Substitutions in a minibinder directed at a HigA family antidote protein

Target sequence: MSKLKPITPGEILLEEFLKPMGLSQYRLAKEVGVPAQRISEIVAGKRSITADTDLRLCKFFGLSNGYWLRAQAAHDTEVAERKMGRVLTKIKPWTTVMAQQSAENDALDQRAS

Starting binder sequence: MSEEEAFEYLVREAEELRKKYSYSEALRILRELVKKVAKEVGSKRLLYGAHAAFDAIILYYNR

In silico complex, binder last:
Amino acid sequence: MSKLKPITPGEILLEEFLKPMGLSQYRLAKEVGVPAQRISEIVAGKRSITADTDLRLCKFFGLSNGYWLRAQAAHDTEVAERKMGRVLTKIKPWTTVMAQQSAENDALDQRAS
Amino acid sequence: MSEEEAFEYLVREAEELRKKYSYSEALRILRELVKKVAKEVGSKRLLYGAHAAFDAIILYYNR
Repeated sequence: MSKLKPITPGEILLEEFLKPMGLSQYRLAKEVGVPAQRISEIVAGKRSITADTDLRLCKFFGLSNGYWLRAQAAHDTEVAERKMGRVLTKIKPWTTVMAQQSAENDALDQRAS
Repeated sequence: MSEEEAFEYLVREAEELRKKYSYSEALRILRELVKKVAKEVGSKRLLYGAHAAFDAIILYYNR
């Protein structure tokens, strides 16, 4: 059974902004000066957010610049984490690397004594 | 509660949700909570003005 897909920036745009405001994708595209297809592809999760698009949407909605890029980063990280579990468990945090190095040095010192 | 109190409540809840849930799970829970609070307060502004609470969930992903 698959889990629900991570939420895209497009889903946030549709569900948390457009629908509550009664604003169509077509009207949004006109207001921010982009082709309507760009908005529809973003909403469908088929197009990445660029800085240009982020700034246009942030200006229109009164958001802090980077809002949509941050949402995209959060989405992409969640997707990657679901796929990379085994890969990530093999990577040692630097603190673990440092602790192992100290233990090895201690073992070598004990043999010398 | 006032609209201002509702916004503050939603931001605090968003921060707590992100501590316990994935980015997407927290967003889904917050979406429903915003709808509930907006209905109780009688505020349309709260529905689309709660973006700071959503941004808090998004920002906390970098921890």

The target was an addiction module antidote protein of the HigA family, from Thermodesulfobacteriota, and the binder was a helical protein of 63 residues. The site combined nonpolar target residues, including Ile7, Ile12, Phe17 and Tyr67, with the acidic Glu11, Glu15, Glu16 and Glu78 and the basic Arg70. The binder's second helix lay against the target's loop around Ile7 and the nearby glutamates, while its third helix covered the target's Phe17, Tyr67 and Arg70.

Every structure and outcome here reflects a prediction model's assessment, not a laboratory measurement. Each step altered the incumbent, the best design so far, and was judged against it.

1. With valine in place of the binder's Phe54, predicted affinity fell, and the starting design remained the incumbent. The phenylalanine ring, on the third helix, had rested against the target's Glu16, whereas valine made no lasting contact. Glutamate offers a short hydrocarbon stretch for packing, and valine was probably too small to reach it.

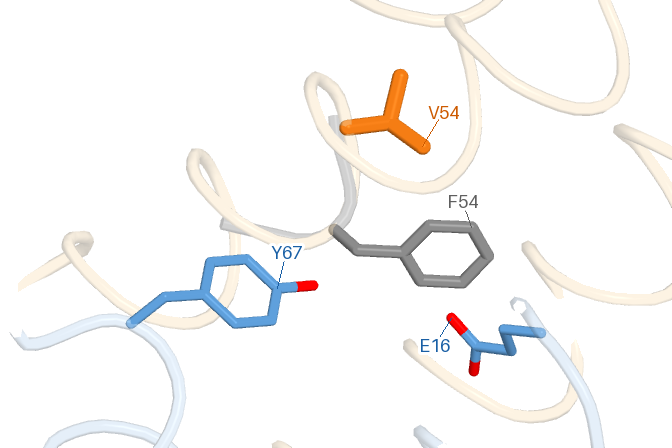
Valine in place of Phe54 near the target's Glu16 and Tyr67, with the old side chain gray, the new one orange and target residues blue. Dashes in these pictures mark polar contacts in a single prediction; the discussion ignores those that don't recur across predictions.

2. Serine in place of the same Phe54 brought a large predicted loss and was discarded. Where the ring had met the target's Glu16 there was now only a small polar group, and the binder could no longer be placed with confidence. Together with the valine result, this suggested a need for bulk and nonpolar surface here.

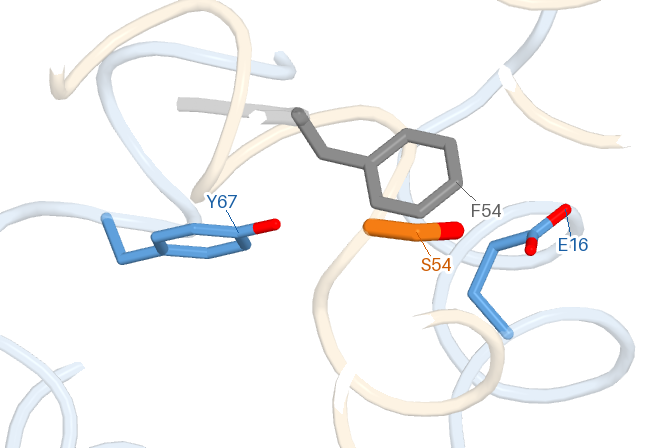
Serine in place of Phe54, laid onto the incumbent's pose, with the target's Glu16 and Tyr67.

3. Isoleucine in place of Arg18, on the binder's first helix, decreased predicted affinity and was not retained. Neither side chain touched the target consistently, although the binder's Ser22 gained a hydrogen bond to the target's Glu78. The contacts did not explain the loss.

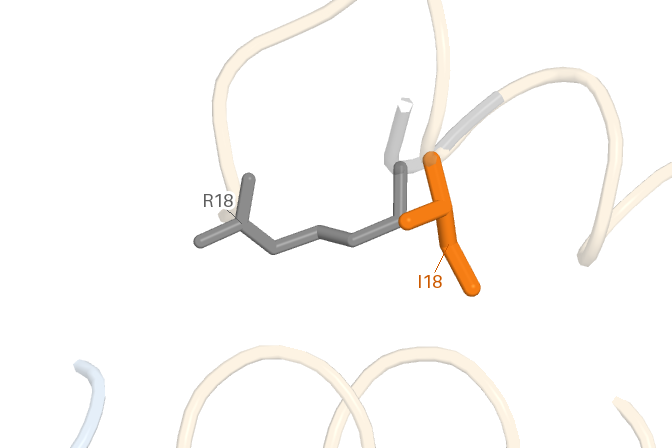
Isoleucine in place of Arg18, with no target residue near enough to be drawn.

4. Methionine in place of His51 and tyrosine in place of Phe54 made the modelled interface deteriorate sharply, so the incumbent stood. On the third helix, the histidine had lain against the target's Phe17 and Leu63, and the phenylalanine against its Glu16; the variant had no reliable binding geometry. Either losing the flat histidine ring or adding a hydroxyl at position 54 could have disturbed the fit.

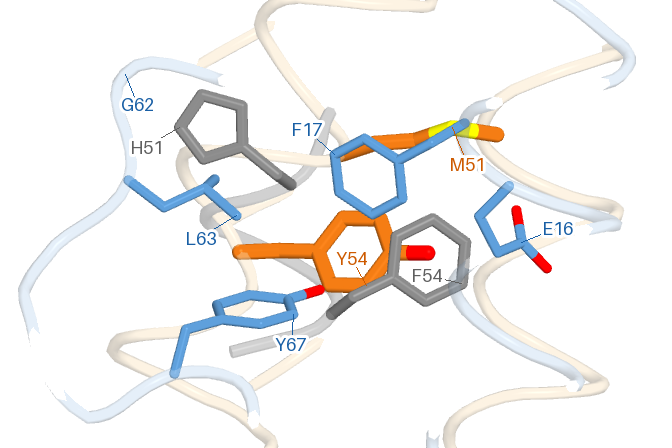
Methionine in place of His51 and tyrosine in place of Phe54, with the target's Glu16, Phe17, Leu63 and Tyr67.

5. Proline in place of Arg31, on the binder's second helix, gave a predicted loss and was set aside. Arginine had formed salt bridges with the target's Glu11 and Glu16 and lain along Glu15, while proline only grazed Glu16. The binder shifted, bringing its Tyr21 and Glu25 onto the target's Leu4 and drawing its Tyr23 off the target's His75. The missing positive charge was a likely cause, though proline's tendency to distort helices may have contributed.

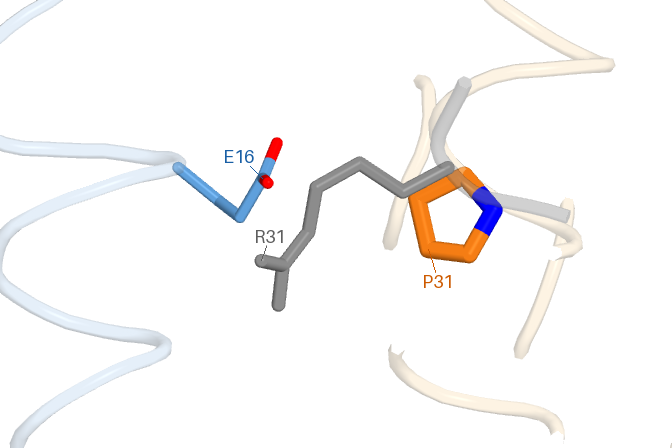
Proline in place of Arg31 near the target's Glu16, with the earlier binder laid onto the new pose.

6. With threonine in place of Arg31 and asparagine in place of Asp55, predicted affinity fell steeply, and neither was kept. The arginine had paired with the target's Glu11 and Glu16, and the aspartate, on the third helix, with its Arg70. No dependable complex emerged with the neutral replacements, plausibly because both helices had lost charge pairing at once.

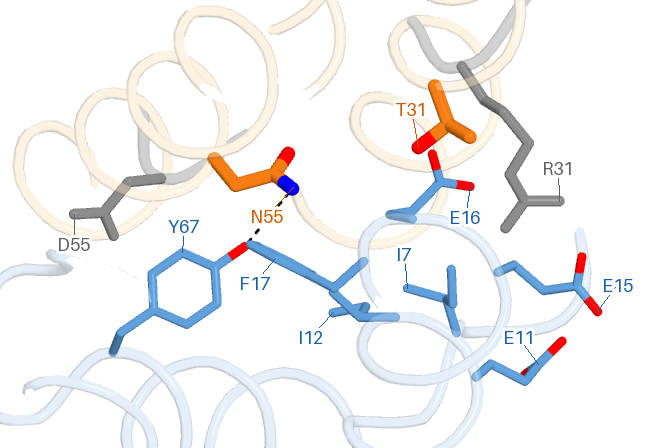
Threonine in place of Arg31 and asparagine in place of Asp55, with target residues including Glu11, Glu15, Glu16 and Tyr67.

7. Methionine in place of Leu27 and arginine in place of Leu59 increased predicted affinity, and this variant became the incumbent. On the second helix, methionine kept leucine's contact with the target's Ile7 and also reached Ile12, as suits a longer, flexible nonpolar chain. On the third, arginine lay against the target's Arg70 as leucine had, despite bringing like charges together. Elsewhere, the binder's Ser22 gained a hydrogen bond to the target's Glu78, and the binder's Arg28 a salt bridge with the target's Glu11. The added contacts may have outweighed any repulsion, but neither substitution was tested alone.

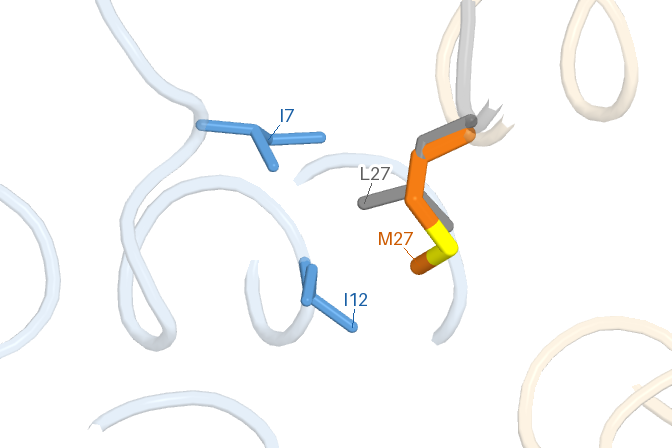
Methionine in place of Leu27, with the target's Ile7 and Ile12.

8. Leucine in place of Tyr23, combined with methionine in place of Leu47, produced a large predicted loss and was dropped. The tyrosine, at the start of the second helix, had nestled among the target's Ile7, Ala74 and His75, whereas the binder's Leu47 had only brushed the target's Glu16 and Pro20. The variant's position on the target was uncertain. Removal of the aromatic ring seemed the likelier cause, given its broader contacts.

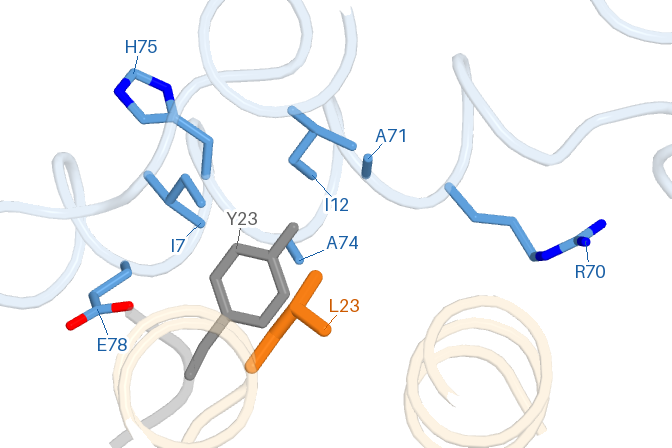
Leucine in place of Tyr23, with target residues including Ile7, Ala74, His75 and Glu78.

9. Given glutamine in place of Ser24 and isoleucine in place of Met27, the modelled interface deteriorated severely, leaving the incumbent unchanged. The serine had hydrogen-bonded to the target's Ile7 backbone and to its Glu78, and the methionine had spanned its Ile7 and Ile12. No convincing arrangement remained. Glutamine may have been too long for the serine's niche, or branched isoleucine a poor match for methionine's reach.

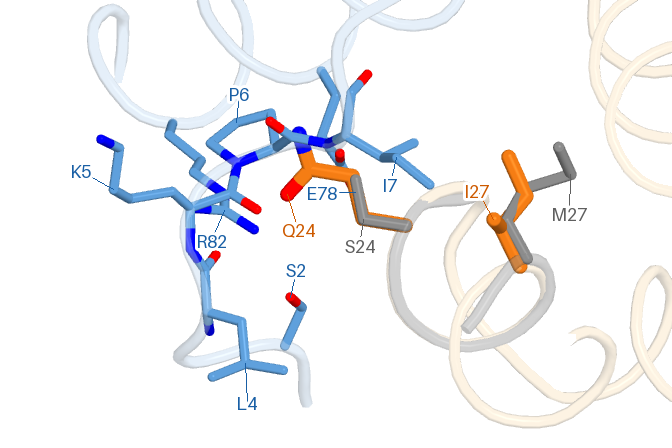
Glutamine in place of Ser24 and isoleucine in place of Met27, laid onto the incumbent's pose, with target residues including Pro6, Ile7 and Glu78.

10. Lysine in place of both Arg28 and Leu47 lowered predicted affinity, and the pair was rejected. At position 28, on the second helix, lysine still met the target's Leu4 and Ile7 but lacked arginine's hydrogen bond to the Lys5 backbone and salt bridge with Glu11. Binder position 47 stayed marginal, and the binder's Tyr23 lost its packing against the target's Ile7. Arginine's forked head can serve several partners at once, so charge alone may not have sufficed, although the second lysine could also have mattered.

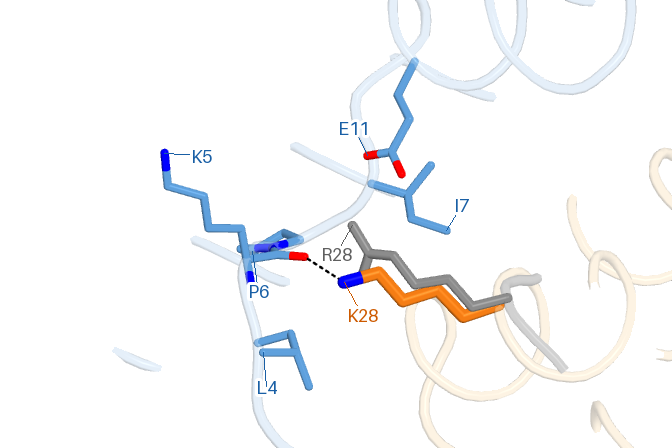
Lysine in place of Arg28, with the target's Leu4, Lys5, Pro6, Ile7 and Glu11.

11. Serine in place of Asn62, at the end of the binder's third helix, yielded a predicted gain and was carried forward. Serine stayed against the target's Arg70 but gave up asparagine's hydrogen bond to that residue's backbone, while the backbone of the binder's Tyr23 gained one to the target's Glu78. The smaller side chain perhaps let the binder settle more favorably elsewhere.

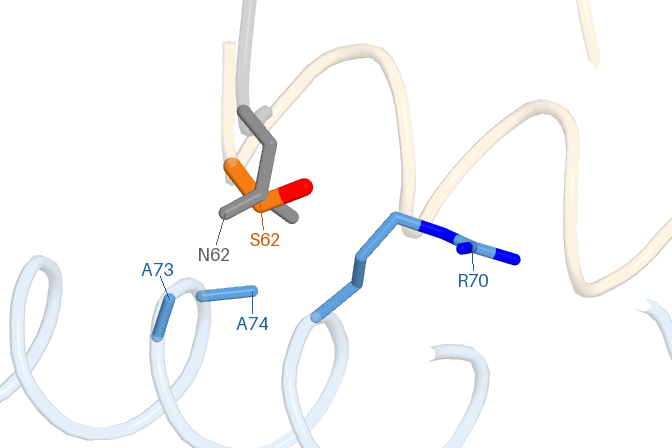
Serine in place of Asn62, with the target's Arg70, Ala73 and Ala74.

12. With phenylalanine in place of the binder's Asp55, predicted affinity decreased greatly, so aspartate stayed. The ring preserved contact with the target's Tyr67 and reached its Ile12, but the salt bridge to its Arg70 disappeared. The binder's Arg59 and Ser24 also lost their packing against the target's Arg70 and Pro6, respectively. Added nonpolar contact apparently could not replace the charge pair.

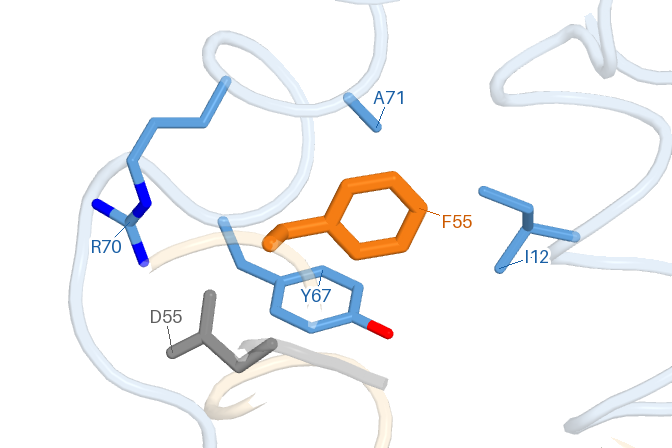
Phenylalanine in place of Asp55, with the target's Ile12, Tyr67, Arg70 and Ala71.

13. Glutamate in place of both Tyr23 and Tyr61 led to a large predicted loss, and the incumbent was retained. The first tyrosine had lain against the target's Ile7, Ala74, His75 and Glu78, while the second by now only skimmed its Ala74 and Thr77. The variant found no well-defined placement. An acid at position 23 would both remove the ring and face the target's Glu78, a plausible cause that this pairing did not isolate.

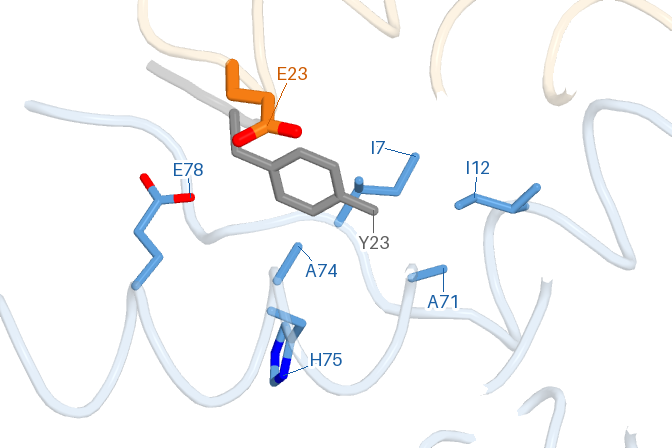
Glutamate in place of Tyr23, with target residues including Ile7, Ala74, His75 and Glu78.

14. Histidine in place of Tyr23 and tryptophan in place of Arg59 sent predicted affinity sharply down and were not adopted. The tyrosine had bridged the target's Ile7 loop and the helix bearing its His75, and the arginine had lain beside its Arg70; the new contacts could not be assigned reliably. Histidine, smaller and more polar, may have filled the tyrosine's space poorly, or tryptophan may have crowded its surroundings.

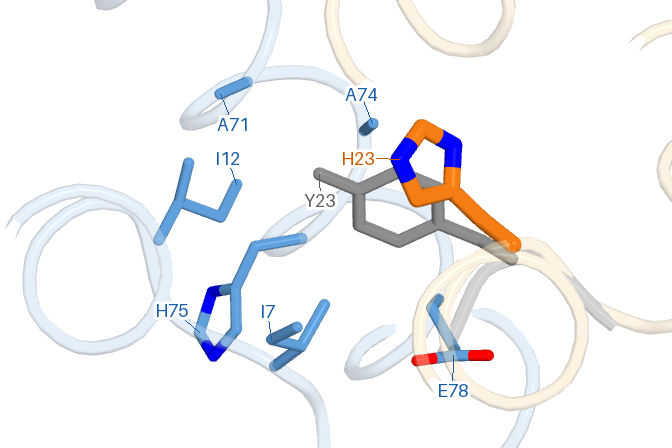
Histidine in place of Tyr23, laid onto the incumbent's pose, with target residues including Ile7, Ala74, His75 and Glu78.

15. With lysine in place of Met27 and tyrosine in place of Phe54, the modelled interface deteriorated greatly, and the variant was discarded. Methionine had covered the target's Ile7 and Ile12, and phenylalanine its Glu16, but no trustworthy binding mode was now found. Burying a charge against isoleucines would be costly. Tyrosine at position 54 had also figured in the loss at step 4, however, so either substitution could have been responsible.

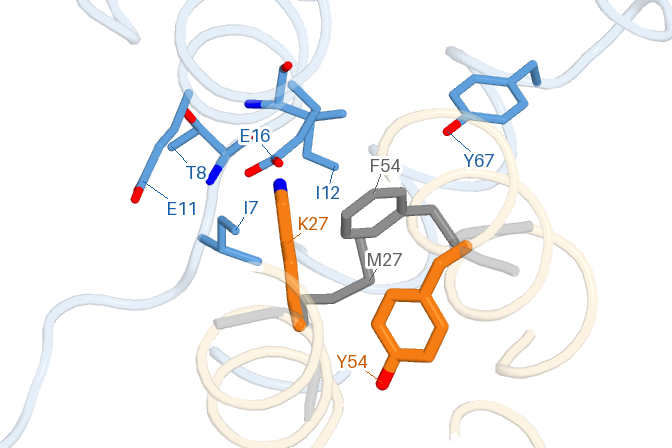
Lysine in place of Met27 and tyrosine in place of Phe54, laid onto the incumbent's pose, with target residues including Ile7, Ile12, Glu16 and Tyr67.

16. With threonine in place of the binder's Ser2 and isoleucine in place of its Arg18, predicted affinity rose, and both entered the incumbent. Neither position, in the opening loop and first helix respectively, held a persistent target contact before or after, and the binder's Ser24 lost its packing against the target's Pro6. The contacts left the gain unexplained. The same isoleucine alone had been unfavorable at step 3, so its effect may have depended on the surrounding sequence, or threonine may have offset it.

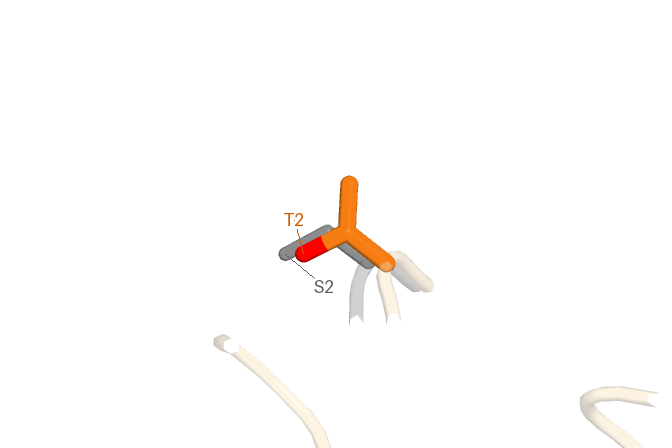
Threonine in place of the binder's Ser2, with no target residue near enough to be drawn.

17. Threonine in place of Glu25 and asparagine in place of Ser62 caused a large predicted loss, and the incumbent stood. The glutamate, on the second helix, had made only glancing contact with the target's Met1, and threonine made no stable contact. Asparagine recovered its hydrogen bond to the target's Arg70 backbone, and the binder's Ser24 again met the target's Pro6, but the backbone of the binder's Tyr23 lost its bond to the target's Glu78. This reversed the exchange of hydrogen bonds at step 11, supporting serine at position 62, although threonine may have deepened the loss.

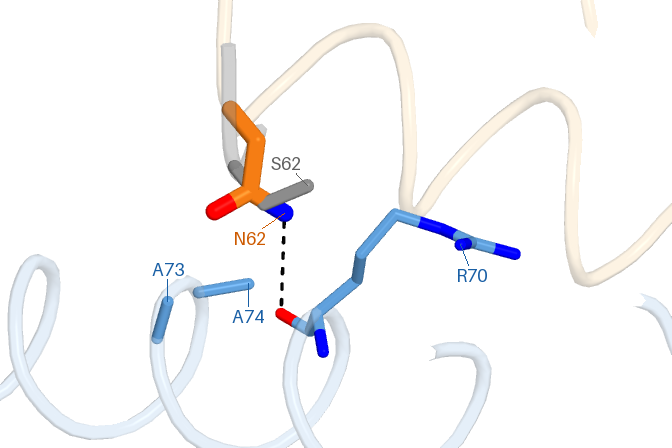
Asparagine in place of Ser62, with the target's Arg70, Ala73 and Ala74.

The best design was that of step 16, which differed from the start by carrying Thr2, Ile18, Met27, Arg59 and Ser62. Its modelled interface was confidently placed and much improved over the starting one.

Final binder sequence: MTEEEAFEYLVREAEELIKKYSYSEAMRILRELVKKVAKEVGSKRLLYGAHAAFDAIIRYYSR

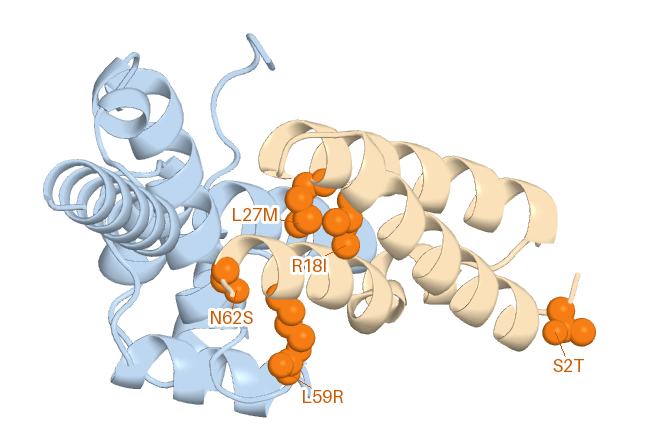
The final complex, with the target pale blue, the binder pale orange and the side chains that differ from the start as orange spheres.

Overall, the predictions favored a binder that covered the target's nonpolar residues while pairing with the charges around them. On the second helix, this meant tyrosine at position 23 against the target's Ile7, Ala74 and His75, a small hydrogen-bonding serine at 24 between its Ile7 backbone and Glu78, a flexible nonpolar chain at 27 reaching its Ile12, and arginines at 28 and 31 facing its Glu11 and Glu16. Except at position 31, these preferences rested on paired substitutions and were correspondingly less certain.

On the third helix, single substitutions gave clearer guidance: the predictions favored phenylalanine at 54 against the target's Glu16, aspartate at 55 paired with its Arg70, and serine over asparagine at 62. They disfavored shrinking the side chain at 54, placing proline at 31 and trading the salt bridge at 55 for nonpolar bulk, as well as every variant that gave up the binder's Tyr23.